Mutations in an antibody Fv against bile acid 7-alpha dehydratase

The target was bacterial bile acid 7-alpha dehydratase: MAFDLEAAEQIRQQKAKYCRYVDTKQFDAWEGIFKPDAKITFYNLDNSVMAEFNSIAELSAMSRRLFANAQTIHQTHNSEIEFKSATEATAIWSMEDWHIYAAKDGNPSKTMHGYGFYHEKWERINNDWRLARLELRRNILTYT

The starting Fv, with its heavy (HC) and light (LC) chains each numbered sequentially, was: VH: EVQLVQSGAEVKKPGASVKVSCKASGYFTYAEYIYWVRQAPGQGLEWIGEIQPAFKIINFNEKFKSRATLTVDTSTSTAYLELSSLRSEDTAVYYCARLALEIYWGQGTLVTVSS VL: DIQMTQSPSSLSASVGDRVTITCKASQNIYRVVAWFQQKPGKAPKGLIRSSSVLNSGVPSRFSGSGSGTDFTLTISSLQPEDFATYYCQQGLFDFLTFGQGTKVEIK

Predicted complex (target, then binder):
């Protein structure tokens, strides 16, 4: 089956929106990138599971709490997209993120800086591509 | 595996303060929270508040906000609850709980407030 | 403020019975519900997270279901060690709340 360049561009734009929405705290729009029942897993550097979310509601609830007093930037690049069918694709992204948590209540500012990969499953629903599975596997993670 | 070990039972007089410790195994990640919950004799579970240990993000049940202090020492992986201006109705078992991949509870700390 | 209302507040059952406990949230909490078991004099023990995901080491006779506002914990064949109090909890909005508990007693 031929590679669908238009669908690949749509997936790339959805992932770009993923990053911009979470980093600008547009959580309602960010949730709309996902299927409601999407499964999300974050891994530790040793490949053990750090956290698991069985819906975007769960991930978003954590992210809203975590980022309320933070500045973040997530960047993705080097996409590798594979179509399993007209309605199913996988994607791998190189990624970097930077989180700056403000000083508060006598506690100093803290930062988190990571590099790694997103491993994803995307599904087309009513001509929209939605994120069905997200794994974040950092190779480098620093706190300062 | 993951364990939470709390400090021992305390007996306090009205108006005093109590500080309960909760030592966790391992290091905290940014995806983890420590919850504090209490249970008065014969009653259900009551949430006091939470702390995100890596970045010290704190949320309280409004009922406790003026009297409770949540802290964490990341070098020892120990969380603390301090409750001031104690009253007899503060007599309860105080629990910490770690929300990470799975939910783990400490063994509980009985605090008795009596004259 | 999200209220979690459990039903029933207590029940009596025999070993081998199927037991169903319900929990109703005052507003949509999606699937963001946990269930806990507590025996007298013991700390609560986590059973289920995310409405239906069993914690490790929890027997398969425990199951959970529901989304939105209505949630269910089911014990398919009650065992002697299952006589306890059960709590539901929502915890991913600004304020954690527990249901009032359901005591499961020997008939």
């Amino acid at each position: 089956m031929a590679f669908d360049l238009e669908a690949a561009e749509q997936i790339r734009q959805q992932k770009a929106k993923y990053c911009r929405y979470v980093d600008t705290k547009q959580f309602d729009a960010w949730e709309g990138i996902f299927k409601p029942d999407a499964k999300i897993t974050f891994y530790n550097l040793d490949n053990s599971v750090m956290a698991e979310f069985n819906s975007i509601a769960e991930l978003s609830a954590m992210s809203r709490r975590l980022f309320a007093n933070a500045q973040t930037i997530h960047q993705t690049h080097n996409s590798e997209i594979e179509f399993k069918s007209a309605t199913e694709a996988t994607a791998i992204w190189s990624m970097e993120d930077w989180h700056i948590y403000a000083a508060k209540d006598g506690n100093p500012s803290k930062t988190m800086h990571g590099y790694g990969f997103y491993h994803e499953k995307w599904e087309r629903i009513n001509n929209d591509w939605r994120l069905a599975r997200l794994e974040l596997r950092r190779n480098i993670l620093t706190y300062t | 595996e993951v364990q939470l070990v709390q400090s021992g039972a305390e007996v306090k007089k009205p108006g005093a303060s109590v500080k309960v410790s909760c030592k966790a195994s391992g290091y905290f990640t940014y995806a983890e929270y420590i919850y504090w919950v209490r249970q008065a004799p014969g009653q259900g579970l009551e949430w006091i508040g939470e702390i995100q240990p890596a970045f010290k993000i704190i949320n309280f049940n409004e009922k406790f906000k003026s009297r409770a202090t949540l802290t964490v020492d990341t070098s020892t992986s120990t969380a603390y609850l301090e409750l001031s201006s104690l009253r007899s109705e503060d007599t309860a078992v105080y629990y910490c709980a770690r929300l990470a991949l799975e939910i783990y509870w400490g063994q509980g700390t009985l605090v008795t407030v009596s004259s | 403020d999200i209220q979690m209302t459990q039903s029933p507040s207590s029940l009596s059952a025999s070993v081998g019975d199927r037991v169903t406990i319900t929990c109703k949230a005052s507003q949509n909490i999606y699937r963001v519900v946990a269930w806990f078991q507590q025996k007298p004099g013991k700390a609560p023990k986590g059973l289920i997270r995310s409405s239906s995901v069993l914690n490790s080491g929890v027997p398969s006779r425990f199951s959970g279901s529901g989304s939105g506002t209505d949630f269910t914990l089911t014990i398919s064949s009650l065992q002697p060690e299952d006589f306890a109090t059960y709590y539901c909890q929502q915890g991913l909005f600004d304020f954690l709340t527990f249901g009032q508990g359901t005591k499961v007693e020997i008939k």

All structures and outcomes here were predicted by computation, and none was measured.

The first variant carried HC p.Ala31Leu in CDR-H1, and predicted affinity rose sharply. Alanine had touched only target Met50, whereas leucine also reached Phe42 and Ala51, although HC Tyr30 gave up its own contact with Phe42. The longer side chain probably covered this hydrophobic patch on the target's strands more fully. This became the working design.

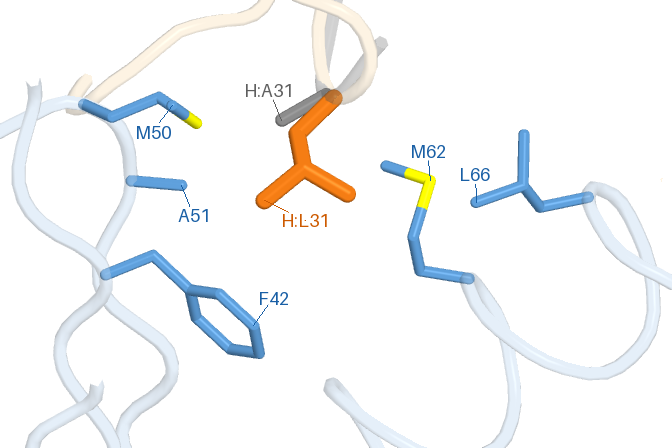
HC p.Ala31Leu is shown near target Phe42, Met50 and Ala51, with the old side chain gray, the new one orange and target residues blue. In every panel, a dashed line is a polar contact in that particular model; the text follows the consensus of the predictions, so the two can differ.

With HC p.Tyr30Asn + LC p.Val32Tyr, the modelled interaction became far weaker. HC Tyr30, in CDR-H1, had lain against target Met50, Leu66, Met112, Arg138 and Tyr143 and hydrogen-bonded to Arg138. LC Val32, in CDR-L1, had met target Ala57 and Glu58. The variant could not be placed reliably, so its contacts were unknown. Losing the HC ring, crowding the target helix with a new LC ring, or both could have been responsible.

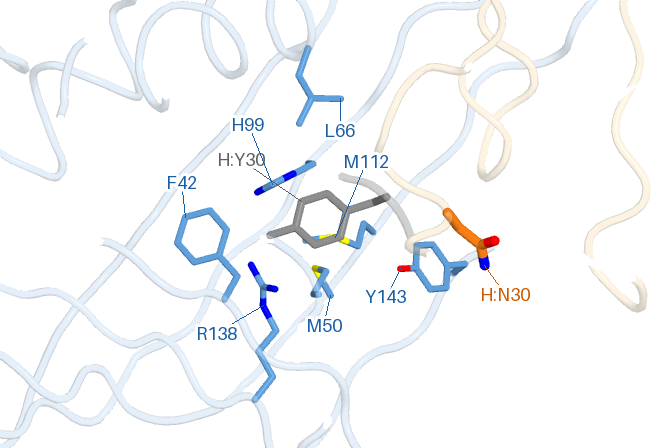
HC p.Tyr30Asn is shown with target Met50, Leu66, Met112, Arg138 and Tyr143.

HC p.Tyr30Leu + HC p.Phe55Ile lowered predicted affinity. Leucine at position 30 retained only target Leu66 and had no hydroxyl to offer Arg138. In CDR-H2, isoleucine kept target Tyr101 and Tyr143 but lost Leu66, Lys110 and Met112. Hydrophobic character alone seemed insufficient to replace the two rings, though the cost could not be divided between them.

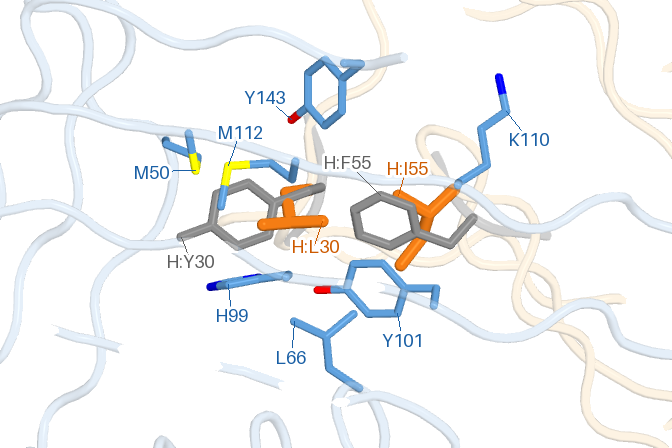
HC p.Tyr30Leu + HC p.Phe55Ile appear among target Leu66, Tyr101, Met112 and Tyr143.

After LC p.Leu92Lys in CDR-L3, the modelled interaction was weaker. Leucine had only grazed target Ala57 and Ala61. Lysine brought a positive charge close to target Arg64, and the binder shifted on the target, plausibly because the two charges repelled each other.

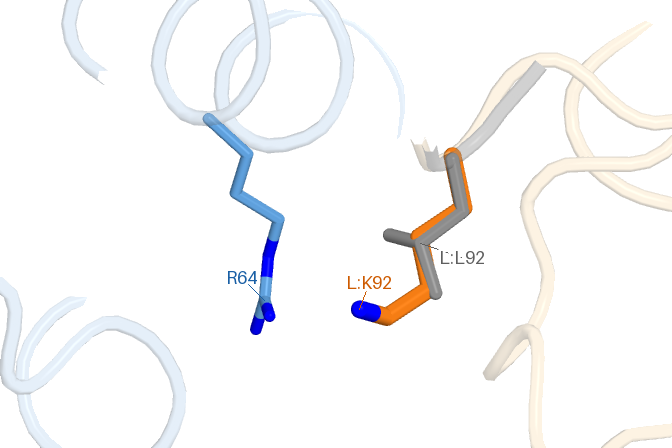
LC p.Leu92Lys is shown by target Arg64, with the old binder overlaid on the new pose.

HC p.Tyr30Asn + HC p.Phe55Thr made predicted affinity fall steeply. Asparagine touched target Met50 and hydrogen-bonded to Tyr143, while threonine kept only Tyr143. The binder moved, and new contacts, including a salt bridge from HC Lys65 to target Asp105, did not compensate. Two small polar residues probably left much of the hydrophobic surface around target Leu66 and Met112 uncovered. The working design still carried only HC p.Ala31Leu.

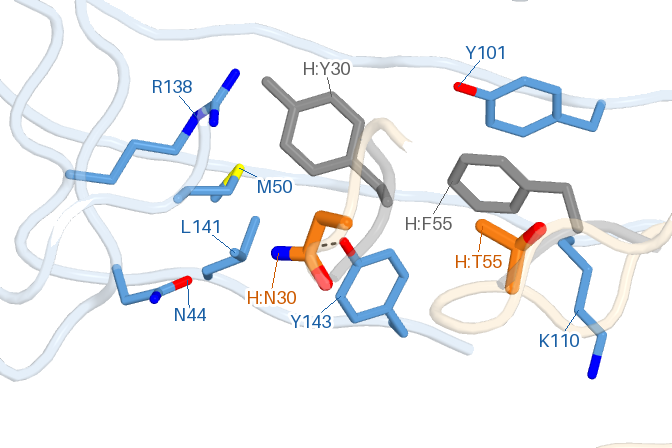
HC p.Tyr30Asn + HC p.Phe55Thr are drawn with target Met50, Tyr101, Arg138 and Tyr143.

The CDR-L3 pair LC p.Phe93Ser + LC p.Asp94Glu strengthened the modelled interaction. Both old residues had made only marginal contact with target Arg65 in the working design. Ser93 now formed a backbone hydrogen bond to it, and Glu94 rested against it. The smaller serine may have let the loop settle, while the longer acidic side chain may have reached the arginine more easily. Neither was tested alone, and both were carried forward.

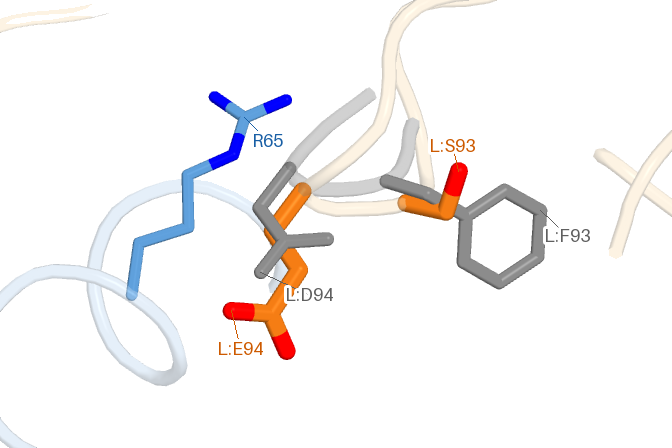
LC p.Phe93Ser + LC p.Asp94Glu are shown beside target Arg65.

With HC p.Ala54Val + HC p.Phe55Leu in CDR-H2, predicted affinity rose. Alanine had scarcely reached target Lys110, whereas valine lay against Tyr143. Leucine kept target Tyr101 and Tyr143, gave up the ring's packing against Leu66, Lys110 and Met112, and gained a backbone hydrogen bond to Lys110. Elsewhere, HC Tyr30 picked up target Leu141, LC Val32 met target Ala61, and LC Leu92 met target Arg64. Redistributing hydrophobic bulk along the loop may have improved the overall fit. Both mutations joined the working design.

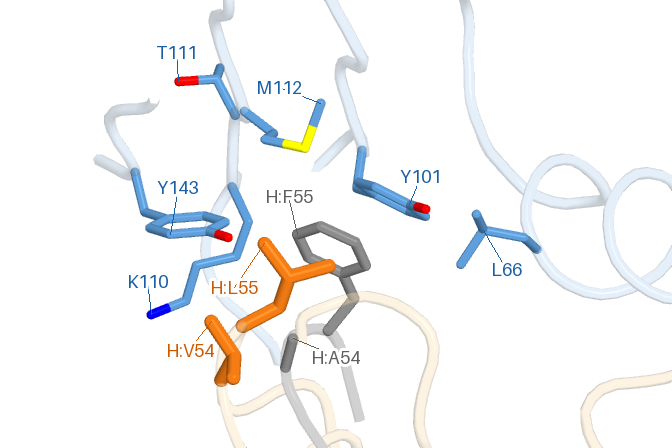
HC p.Ala54Val + HC p.Phe55Leu appear with target Tyr101, Lys110, Met112 and Tyr143.

Further along that loop, HC p.Lys56Gly + HC p.Ile58Leu weakened the modelled interaction. Lysine had only brushed target Asn107 and Lys110, glycine still brushed Asn107, and position 58 kept its backbone hydrogen bond to Asn107. HC Ile57 lost its contact with target Lys110, but polar contacts formed elsewhere, so the contacts did not clearly explain the decline. The pair was dropped.

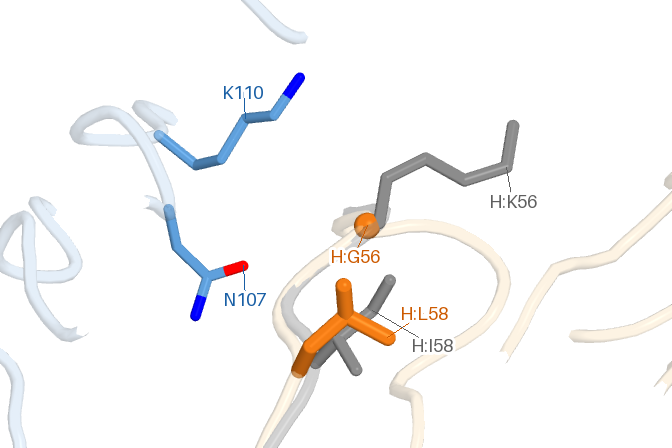
HC p.Lys56Gly + HC p.Ile58Leu are shown near target Asn107 and Lys110.

HC p.Tyr30Phe + HC p.Leu55Ala brought a large fall in predicted affinity. Phenylalanine held on to target Met50, Leu66 and Met112 but lost Leu141, Tyr143 and Arg138, including the hydrogen bond. Alanine retained only target Tyr101. The salt bridge between LC Arg31 and target Glu31 also disappeared. The tyrosine hydroxyl and the bulk at position 55 may both have mattered, but this variant did not separate them.

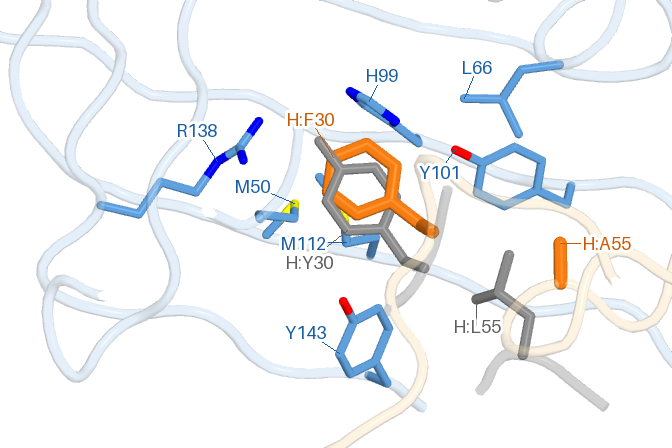
HC p.Tyr30Phe + HC p.Leu55Ala are drawn among target Met50, Leu66, Tyr101, Arg138 and Tyr143.

In CDR-H3, HC p.Leu101Val left predicted affinity about the same. Either side chain sat against target Phe53, suggesting that the shorter one was enough for this hydrophobic contact. The working design kept leucine.

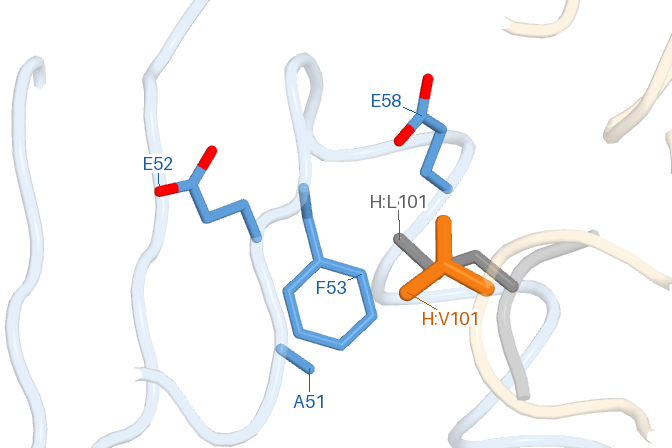
HC p.Leu101Val is shown with target Glu52, Phe53 and Glu58.

HC p.Glu32Asp + HC p.Lys56Gly made little difference to the modelled interaction. Neither acid at CDR-H1 position 32 had a lasting target contact, and position 56 stayed at the fringe near target Asn107. A new hydrogen bond from HC Tyr27 to target Ser48 brought no evident benefit, and neither mutation was kept.

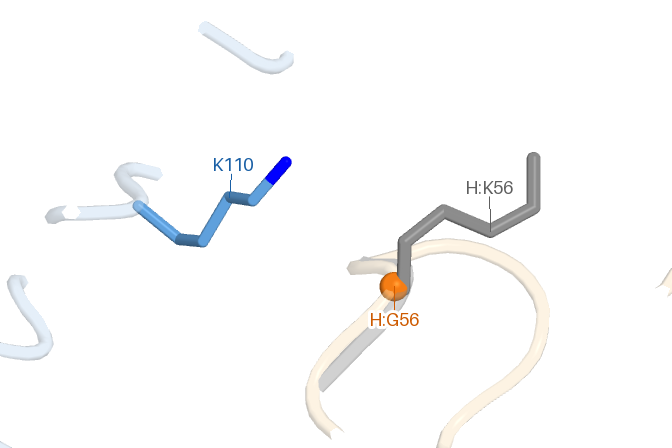
HC p.Lys56Gly is shown beside target Lys110.

With HC p.Tyr33Trp + LC p.Val32Ala, predicted affinity fell. The CDR-H1 tyrosine had rested on target Arg65, which the bulkier tryptophan hardly touched. On the LC, alanine lost valine's contacts with target Ala61 and Arg64, and other LC contacts with target Glu31 and Glu58 also went. A looser fit along the target helix probably outweighed gains such as a hydrogen bond from HC Tyr27 to target Asp46. The variant was set aside.

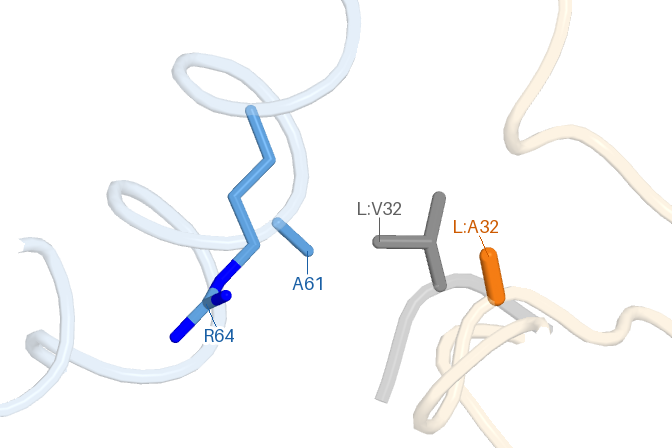
LC p.Val32Ala appears with target Ala61 and Arg64.

After HC p.Tyr35Gln + HC p.Leu55Phe, the modelled interaction was essentially unchanged. Glutamine in CDR-H1 lost only a glancing contact with target Arg65. Phenylalanine regained packing against target Lys110 and Met112, but the backbone bond to Lys110 went, as did the contact of HC Tyr30 with target Leu141. This apparently even trade hinted that HC Val54 had contributed to the earlier gain, without isolating it. The working design stayed as it was.

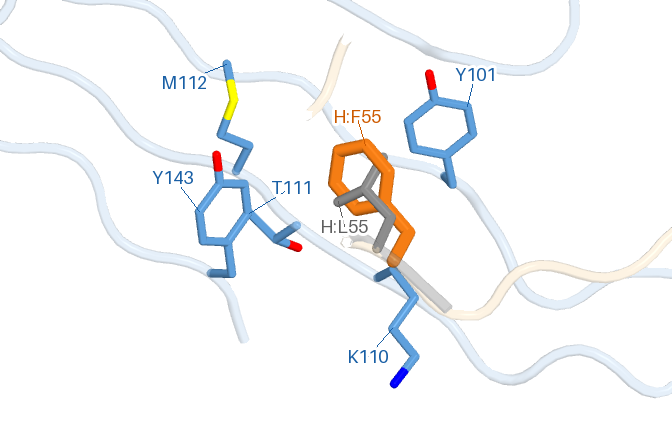
HC p.Leu55Phe is drawn with target Tyr101, Lys110, Met112 and Tyr143.

On its own, HC p.Ile58Leu left predicted affinity roughly level and was not adopted. The hydrogen bond to target Asn107 persisted, as expected for a backbone contact. Since HC p.Lys56Gly had also been tolerated in another pairing, their earlier joint cost may have depended on combining them.

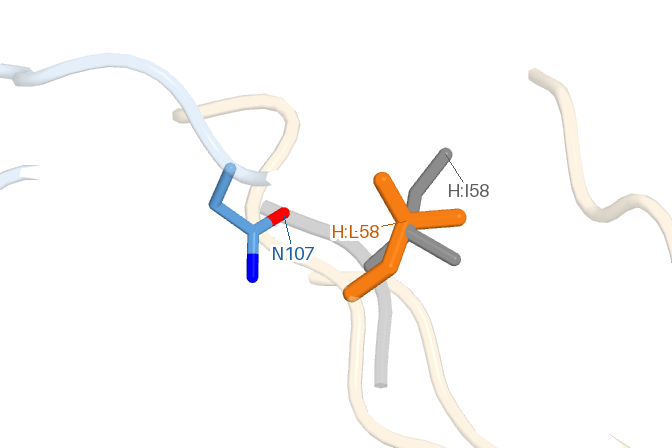
HC p.Ile58Leu is shown next to target Asn107.

The best design overall carried HC p.Ala31Leu + HC p.Ala54Val + HC p.Phe55Leu + LC p.Phe93Ser + LC p.Asp94Glu. Its predicted affinity was far above that of the starting Fv, and its interface was modelled with confidence.

Its sequence was: VH: EVQLVQSGAEVKKPGASVKVSCKASGYFTYLEYIYWVRQAPGQGLEWIGEIQPVLKIINFNEKFKSRATLTVDTSTSTAYLELSSLRSEDTAVYYCARLALEIYWGQGTLVTVSS VL: DIQMTQSPSSLSASVGDRVTITCKASQNIYRVVAWFQQKPGKAPKGLIRSSSVLNSGVPSRFSGSGSGTDFTLTISSLQPEDFATYYCQQGLSEFLTFGQGTKVEIK

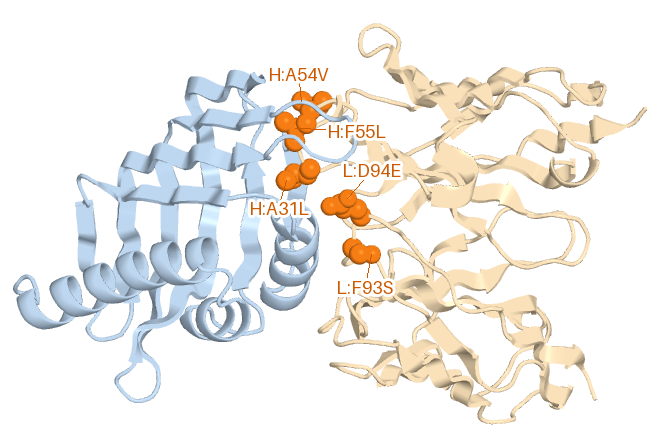
The whole final complex is shown with the target pale blue, the binder pale orange and side chains that differ from the start as orange spheres.

The predictions favored broad hydrophobic coverage of the target's strands by CDR-H1 and CDR-H2. Leucine at HC 31, finally seated against target Phe42, Met50 and Met62, gave the only gain traced to a single mutation. Tyrosine suited HC 30, where it combined wide packing with a hydrogen bond to target Arg138. Every variant replacing it lost predicted affinity, though each also carried a second mutation. Near target Tyr101 and Tyr143, the preference was for valine at HC 54 with leucine or phenylalanine at HC 55.

Along the target helix bearing Ala61, Arg64 and Arg65, the predictions favored keeping HC Tyr33, LC Val32 and LC Leu92, and pairing serine at LC 93 with glutamate at LC 94, which formed a salt bridge to target Lys104 in the final model. Conservative changes at HC 32, 58 and 101 offered no gain. The predictions argued against a positive charge at LC 92, against shrinking HC 30 and 55 together, and against combining glycine at HC 56 with leucine at HC 58.